Mutating a minibinder against a peptidase M15A domain

The starting design was a 66-residue minibinder with three helices, directed against a peptidase M15A C-terminal domain-containing protein, possibly just one domain of it. None of these binders was made or assayed; structures and outcomes alike were computed.

Target sequence: MNLSPHFTLDELTHTDHRQFDNTPNASEMANLVRLAAFLEDVKTVLGGKPVMINSAFRCKQVNDAVGSRDTSQHRIGCAADIRVPGMTPDEVVKAVRAAGLGYDQIIREFDRWTHISIPNNPEDKPRQQALIIDRSGTRQYA

Starting binder sequence: RYVDLSNLRSPEGRRDLMRFILDYDEREEAGEASEANATPQEREAWRALEGWDPDDIEEAMALAAQ

Here is the predicted structure of the unmutated complex.
Amino acid sequence: MNLSPHFTLDELTHTDHRQFDNTPNASEMANLVRLAAFLEDVKTVLGGKPVMINSAFRCKQVNDAVGSRDTSQHRIGCAADIRVPGMTPDEVVKAVRAAGLGYDQIIREFDRWTHISIPNNPEDKPRQQALIIDRSGTRQYA
Amino acid sequence: RYVDLSNLRSPEGRRDLMRFILDYDEREEAGEASEANATPQEREAWRALEGWDPDDIEEAMALAAQ
Repeated sequence: MNLSPHFTLDELTHTDHRQFDNTPNASEMANLVRLAAFLEDVKTVLGGKPVMINSAFRCKQVNDAVGSRDTSQHRIGCAADIRVPGMTPDEVVKAVRAAGLGYDQIIREFDRWTHISIPNNPEDKPRQQALIIDRSGTRQYA
Repeated sequence: RYVDLSNLRSPEGRRDLMRFILDYDEREEAGEASEANATPQEREAWRALEGWDPDDIEEAMALAAQ
């Protein structure tokens, strides 16, 4: 099922923890529709390059299994961990920031993936928090 | 190289995964590890970390430093 032109429910609910039913409820689905629309904007900013979804929605059981907190934005369908073939996470973060997109968080993680999120509520102002997390710790983009 | 991925709900399990990842990252910087030559265990460890929120990573890095 396509939630947007390029992003499907299947890829936004994909999990390695297949023993659990990772099905979003109505509220989480509405968030995934917003997330998919936001990811379309990201894709456009990146020149239409493929945006691969490593992980997005995680139900409570999946989220617990990966060791993540109940407050994770992945829990409610507001976050995705992505890779863009041909671009580093640093390049992705810089491009998205330069375009002024309304991300809540965008994070370069170990130079291996990019975490990106939208606000939990549509009416909230995006934090536009940009971070680097690697073995040197957590720091802000300049 | 081995890490127990069955205990990620505990602080100890998260600490141990983070230590494994930081060791891998250091070896990769030194040219002693690469994604092309990663073992199944190493690939699984990175996939596990990829599921963590930023706050969980930050907390585990503090635990790994103890």

The binder's first helix lay against target R135, and its second against target F110, W113 and N54. The following loop and third helix ran past target V66, R69 and S72 and reached I107 and I133. Each candidate was built on and compared with the best design so far, called the template, which was initially the starting design.

The first candidate, E59R, reversed the charge of a third-helix glutamate that formed a salt bridge with target R69. The predicted verdict was neutral for binding, and the template was kept. The new arginine sat near the like charge of R69, suggesting that the bridge had contributed little.

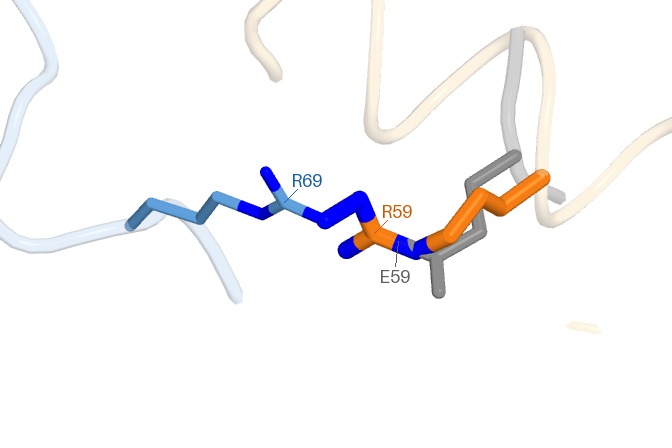
E59R is shown near target R69, with the old side chain in gray, the new one in orange and the target in blue. Each close-up shows one of several predicted models, with close polar atoms joined by dashes; the text goes by what most predictions agree on, which may be fewer bonds.

G51M added a side chain in the second helix, where glycine made a backbone hydrogen bond to target R58. The computed call was that binding stayed flat, and the mutation was set aside. Methionine kept the bond and packed against target S55, R58 and V66. There seemed to be room here, although filling it this way earned nothing.

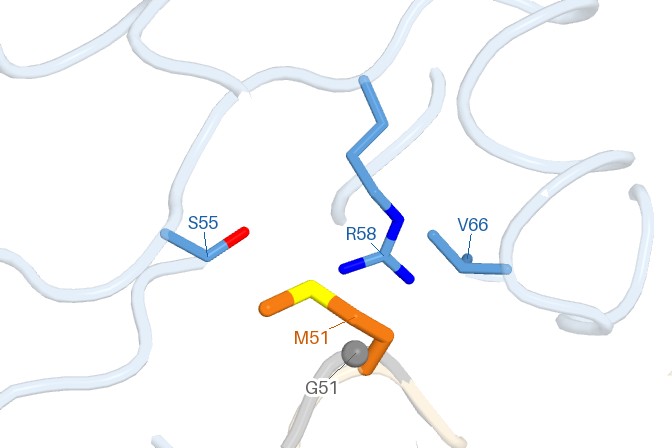
G51M is shown with target S55, R58 and V66.

E59V put a small hydrophobic residue in place of the glutamate paired with target R69. Its predicted effect on binding was neutral, so the template stood. Valine made no lasting contact with the target, further evidence that this salt bridge was dispensable.

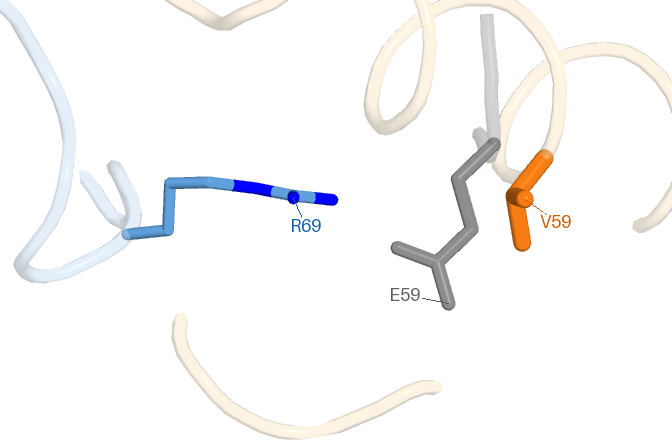
E59V is shown with target R69.

The next candidate combined L8F, at a loop leucine resting on target V66, with R47I, at a second-helix arginine paired with target D16. Modelling suggested unchanged binding, and neither was adopted. Phenylalanine still met V66, while isoleucine only grazed D16. Unless the effects cancelled, that salt bridge also mattered little.

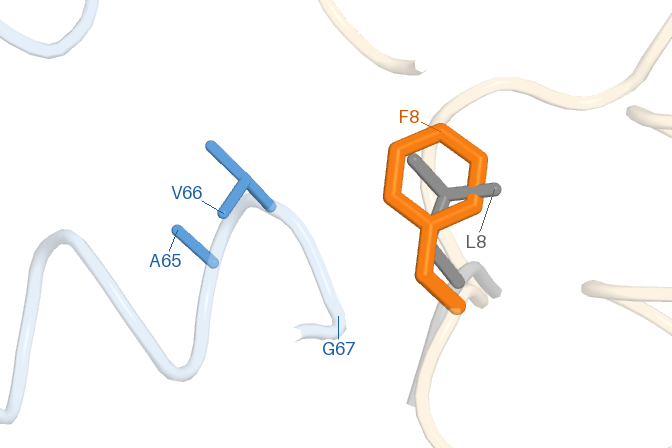
L8F is shown with target A65, V66 and G67.

E50D shortened a second-helix glutamate that hydrogen-bonded to target N54 and packed against it and W113. With this mutation the binder was predicted to hold just as tightly, and the template was retained. Aspartate came near the negative charge of target D81 but preserved the N54 bond and the W113 contact, which may explain the tolerance.

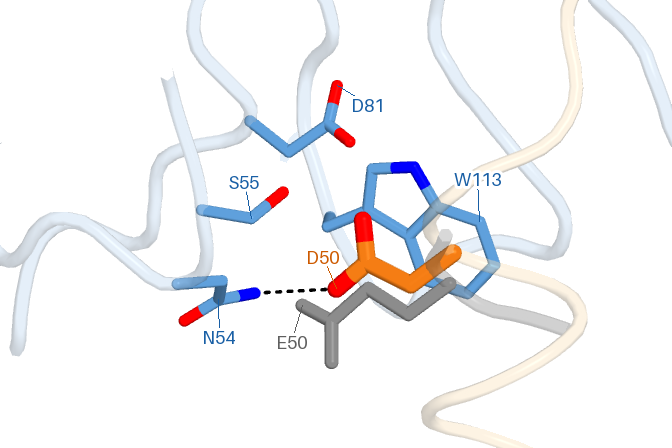
E50D is shown with target N54, S55, D81 and W113.

D55E lengthened a third-helix aspartate lying against target R69. As far as predicted binding went, it was neutral and was not kept. Glutamate offered the same charge and the same contact, so the arginine presumably had an equivalent neighbor.

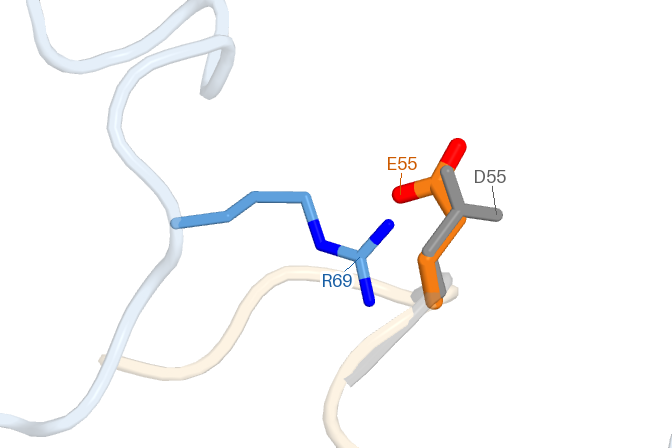
D55E is shown with target R69.

W46V replaced a second-helix tryptophan that packed against target F110, R112 and W113. The computed verdict was destabilizing for binding, and the candidate was dropped. Valine reached only R112. Binder Y24 and D25 also picked up contacts with that arginine, but these apparently could not replace a broad ring lying against the target's aromatic side chains.

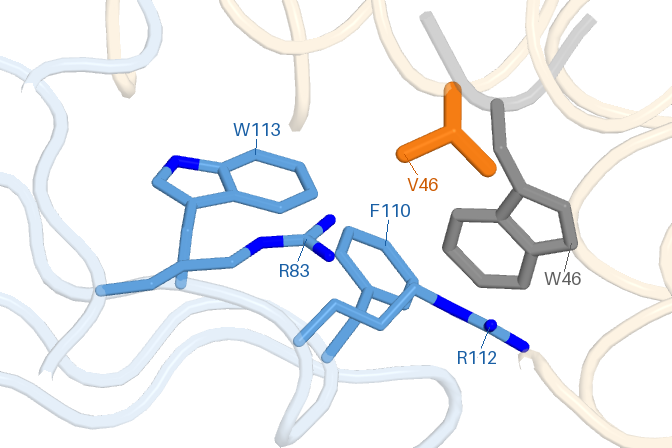
W46V is shown with target R83, F110, R112 and W113.

D53T altered a residue in the loop before the third helix, where aspartate touched and hydrogen-bonded to target S72. The prediction was for level binding, leaving the template in place. Threonine still touched S72 and hydrogen-bonded to target R69 instead. A small polar residue seemed sufficient, even without a charge.

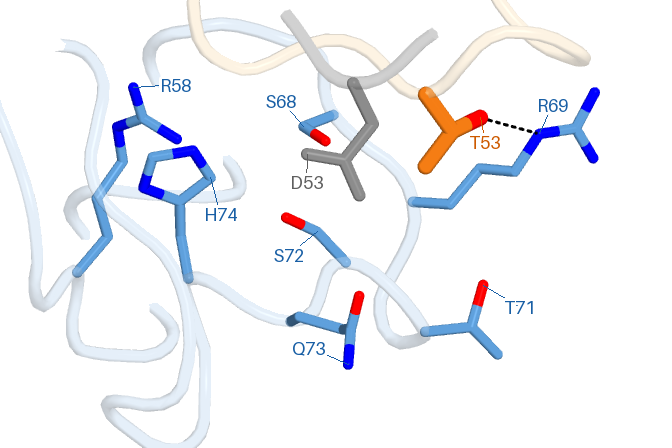
D53T is shown with target R58, R69, S72 and nearby residues.

D25Q removed the charge from a first-helix aspartate that lay against target R135 in a salt bridge. The modelled effect on binding was neutral, and it was not carried forward. Glutamine stayed against R135 and made a backbone hydrogen bond with it, perhaps offsetting the lost charge pair.

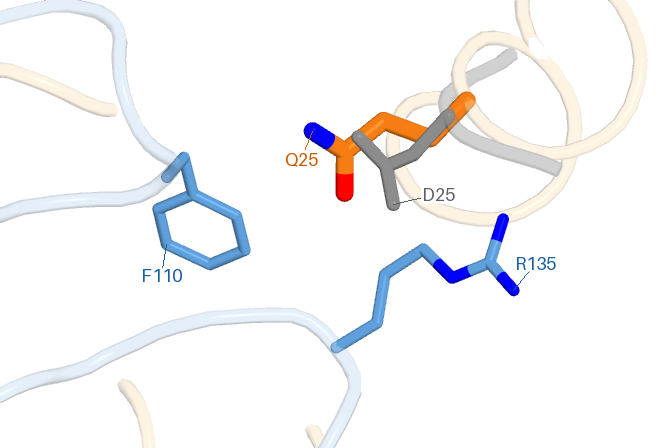
D25Q is shown with target F110 and R135.

L8Y and E50N were introduced together, at the leucine on target V66 and the glutamate contacting target N54 and W113. Calculation suggested poorer binding, and both were discarded. Tyrosine still met V66 and asparagine still met W113, but the N54 hydrogen bond was gone. Since phenylalanine had been tolerated at binder position 8, the lost bond was the likelier cause, though neither mutation was tried alone.

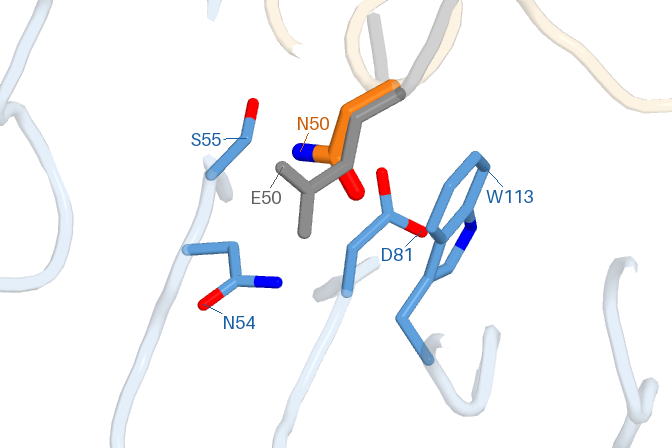
E50N is shown with target N54, S55, D81 and W113.

L49W enlarged a second-helix leucine packed against target F110 and W113, while E59W replaced the glutamate paired with target R69. With these mutations the binder was expected to hold less tightly, so the template remained. Binder W49 kept both aromatic partners, and W59 found no steady contact. Position 59 had accepted other residues, so crowding at 49 was plausible, but the contacts did not establish it.

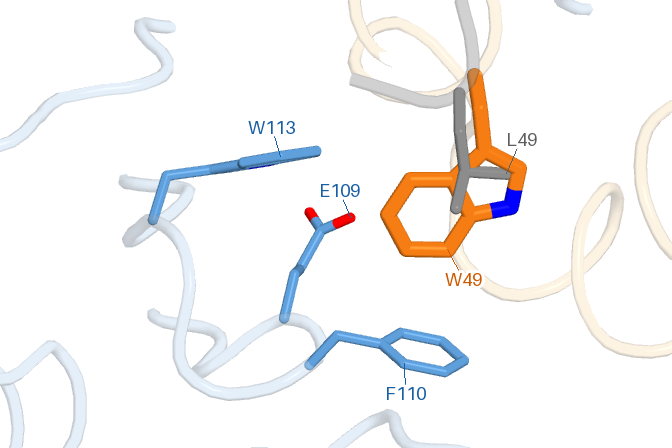
L49W is shown with target E109, F110 and W113.

D53Q and D55Y replaced the aspartates beside target S72 and R69, respectively. For predicted binding the pair was detrimental, and it was rejected. Glutamine touched S72 without hydrogen-bonding to it, and tyrosine had no stable partner. Hydrogen bonds from binder G51 to target R58 and from binder D56 to the R69 backbone also disappeared. The larger side chains may have unsettled this whole polar stretch.

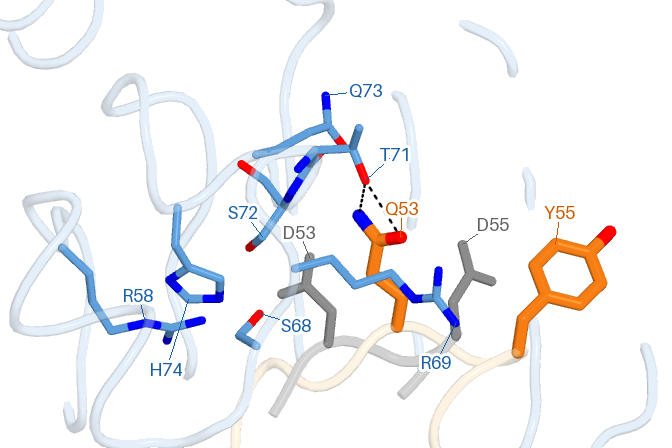
D53Q and D55Y are shown with target R58, R69, S72 and nearby residues.

E26Y changed a first-helix glutamate that only brushed target R135, and E50R changed the one hydrogen-bonded to target N54. The predicted verdict was destabilizing for binding, and neither was retained. Tyrosine packed on R135, and arginine on target N54, D81 and W113. The N54 hydrogen bond was again missing, a possible cause, although the tyrosine could have contributed.

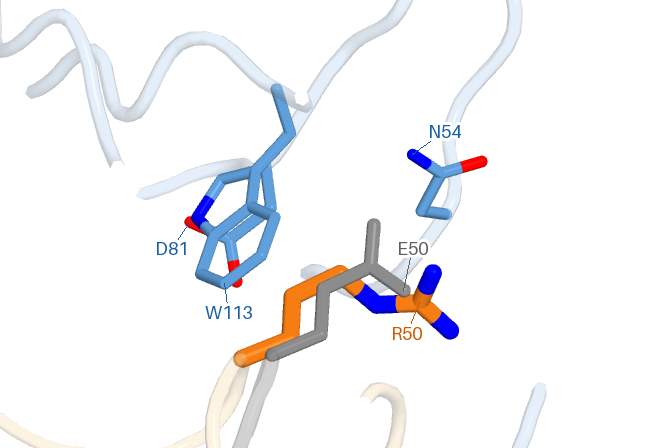
E50R is shown with target N54, D81 and W113.

L8S and I57N made two hydrophobic residues polar: the leucine on target V66 and a third-helix isoleucine on target I133. The computed call was that binding went down, and the template stood. Serine left V66 for a hydrogen bond to the backbone of target A65, while asparagine stayed beside I133. Either could have cost hydrophobic burial, since polar groups are poor partners for valine and isoleucine.

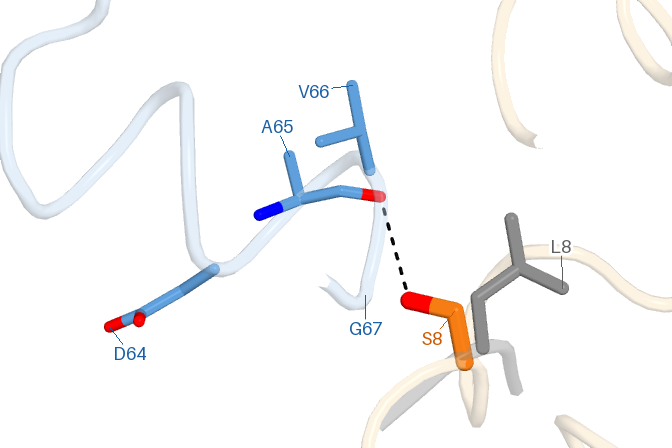
L8S is shown with target D64, A65, V66 and G67.

W52L replaced the loop tryptophan that hydrogen-bonded to the backbone of target V66. Its predicted effect was favorable for binding, and this candidate became the template. Leucine packed against target G67, as did binder R14. Binder D53 gained a backbone hydrogen bond to target S68, and binder P54 exchanged target I133 for H115. The smaller side chain probably let the two loops fit together more closely.

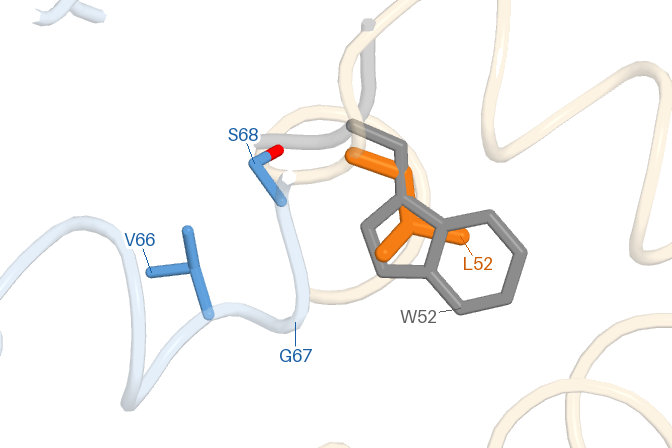
W52L is shown with target V66, G67 and S68.

On this template, L52F changed the leucine on target G67, and D55N changed an aspartate now in a salt bridge with target R69. Modelling suggested much poorer binding, and both were abandoned. Phenylalanine met target V66 instead of G67, and asparagine hardly reached R69. Binder D53 lost its bond to target S68, and binder E50 lost a salt bridge with target R83. Renewed bulk, lost charge or both may have spoiled the fit.

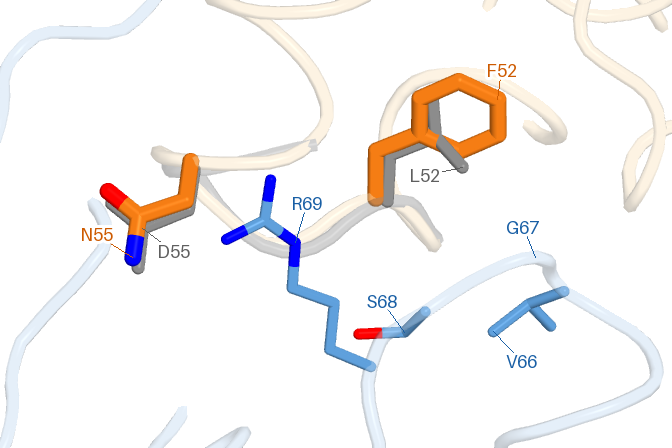
L52F and D55N are shown with target V66, G67, S68 and R69.

W46F put a smaller aromatic ring in place of the tryptophan on target F110, R112 and W113. The binder was predicted to hold far less tightly, and the W52L template was kept. Like valine, phenylalanine retained only R112. Aromatic character alone seemed insufficient, and the reach of tryptophan's fused rings was probably what counted.

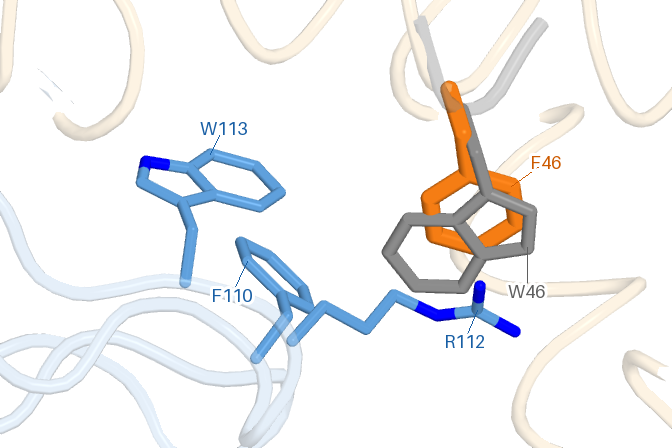
W46F is shown with target F110, R112 and W113.

G51Q returned to the glycine whose backbone bonded to target R58. As far as computed binding went, it was beneficial, and it joined W52L in the template. Residue 51 now made backbone hydrogen bonds with both R58 and target S68, and packed on target V66. Methionine had also reached V66 without benefit, so the S68 bond may have been the difference, although methionine was tried before W52L was present.

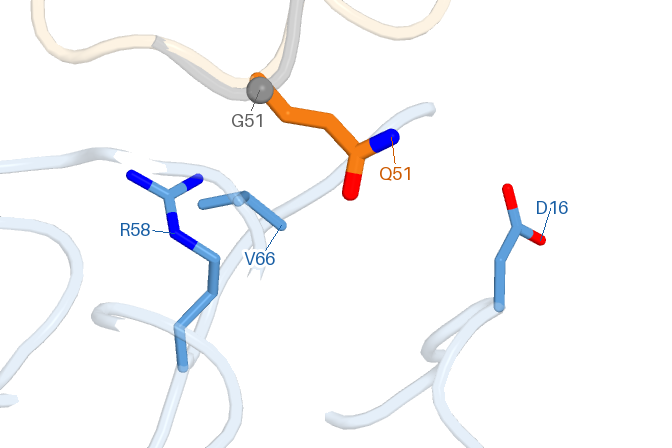
G51Q is shown with target D16, R58 and V66.

D25L replaced the aspartate paired with target R135, and E58V replaced a third-helix glutamate that by now touched and hydrogen-bonded to target T138. The predicted verdict was stabilizing for binding, and both entered the template. Leucine packed against target F110 and R135 and made a backbone hydrogen bond with the latter, while valine only skimmed target I133 and T138. Binder I57 also reached F110. Fuller hydrophobic cover of that ring could explain the gain, but neither mutation was isolated.

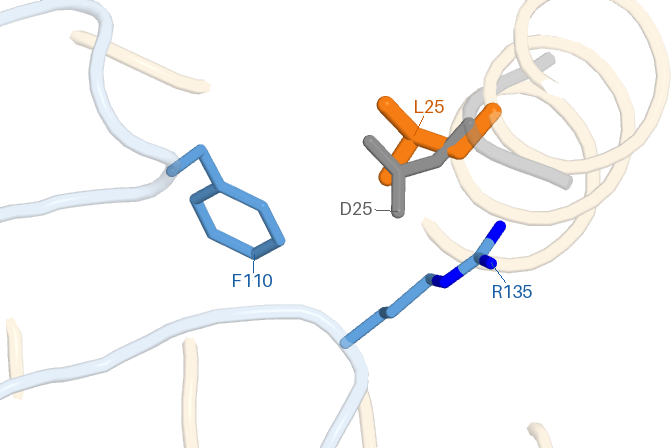
D25L is shown with target F110 and R135.

The best design overall thus carried D25L, G51Q, W52L and E58V. It was predicted to bind far better than the starting design, with a confidently modelled interface.

Final binder sequence: RYVDLSNLRSPEGRRDLMRFILDYLEREEAGEASEANATPQEREAWRALEQLDPDDIVEAMALAAQ

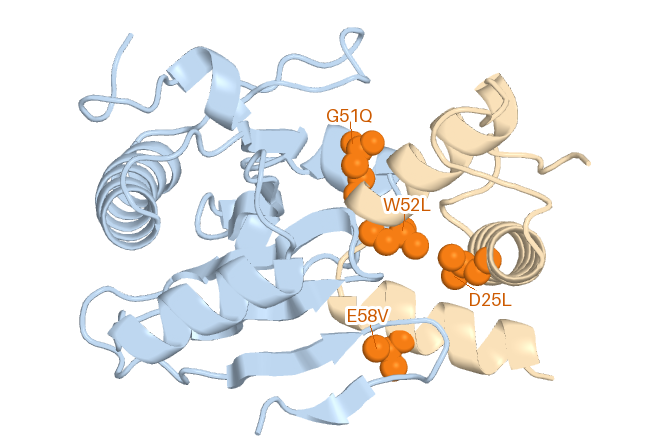
The final complex is shown with the target in pale blue, the binder in pale orange and the side chains that differ from the start as orange spheres.

Above all, the predictions favored covering the target's aromatic patch, F110 and W113. This called for tryptophan at binder position 46, where both smaller replacements lost the patch. In the final design, binder L49 lay against both rings, and M18, L25 and I57 surrounded F110. At position 50, the predictions favored an acidic residue able to hydrogen-bond to target N54.

They also favored a close fit to the target stretch from V66 to S72: glutamine at binder position 51, leucine at 52, a small polar residue at 53 and an acid at 55, which lay beside target R69 along with binder D56. Salt bridges from binder positions 25, 47 and 59 appeared expendable, and leucine at 25 with valine at 58 was preferred to the original acids.

The clearest thing to avoid was shrinking binder W46. On the weaker evidence of paired mutations, the predictions also discouraged aromatic bulk at 49 and 52, loss of the acids at 50 and 55, and polar residues at 8 and 57.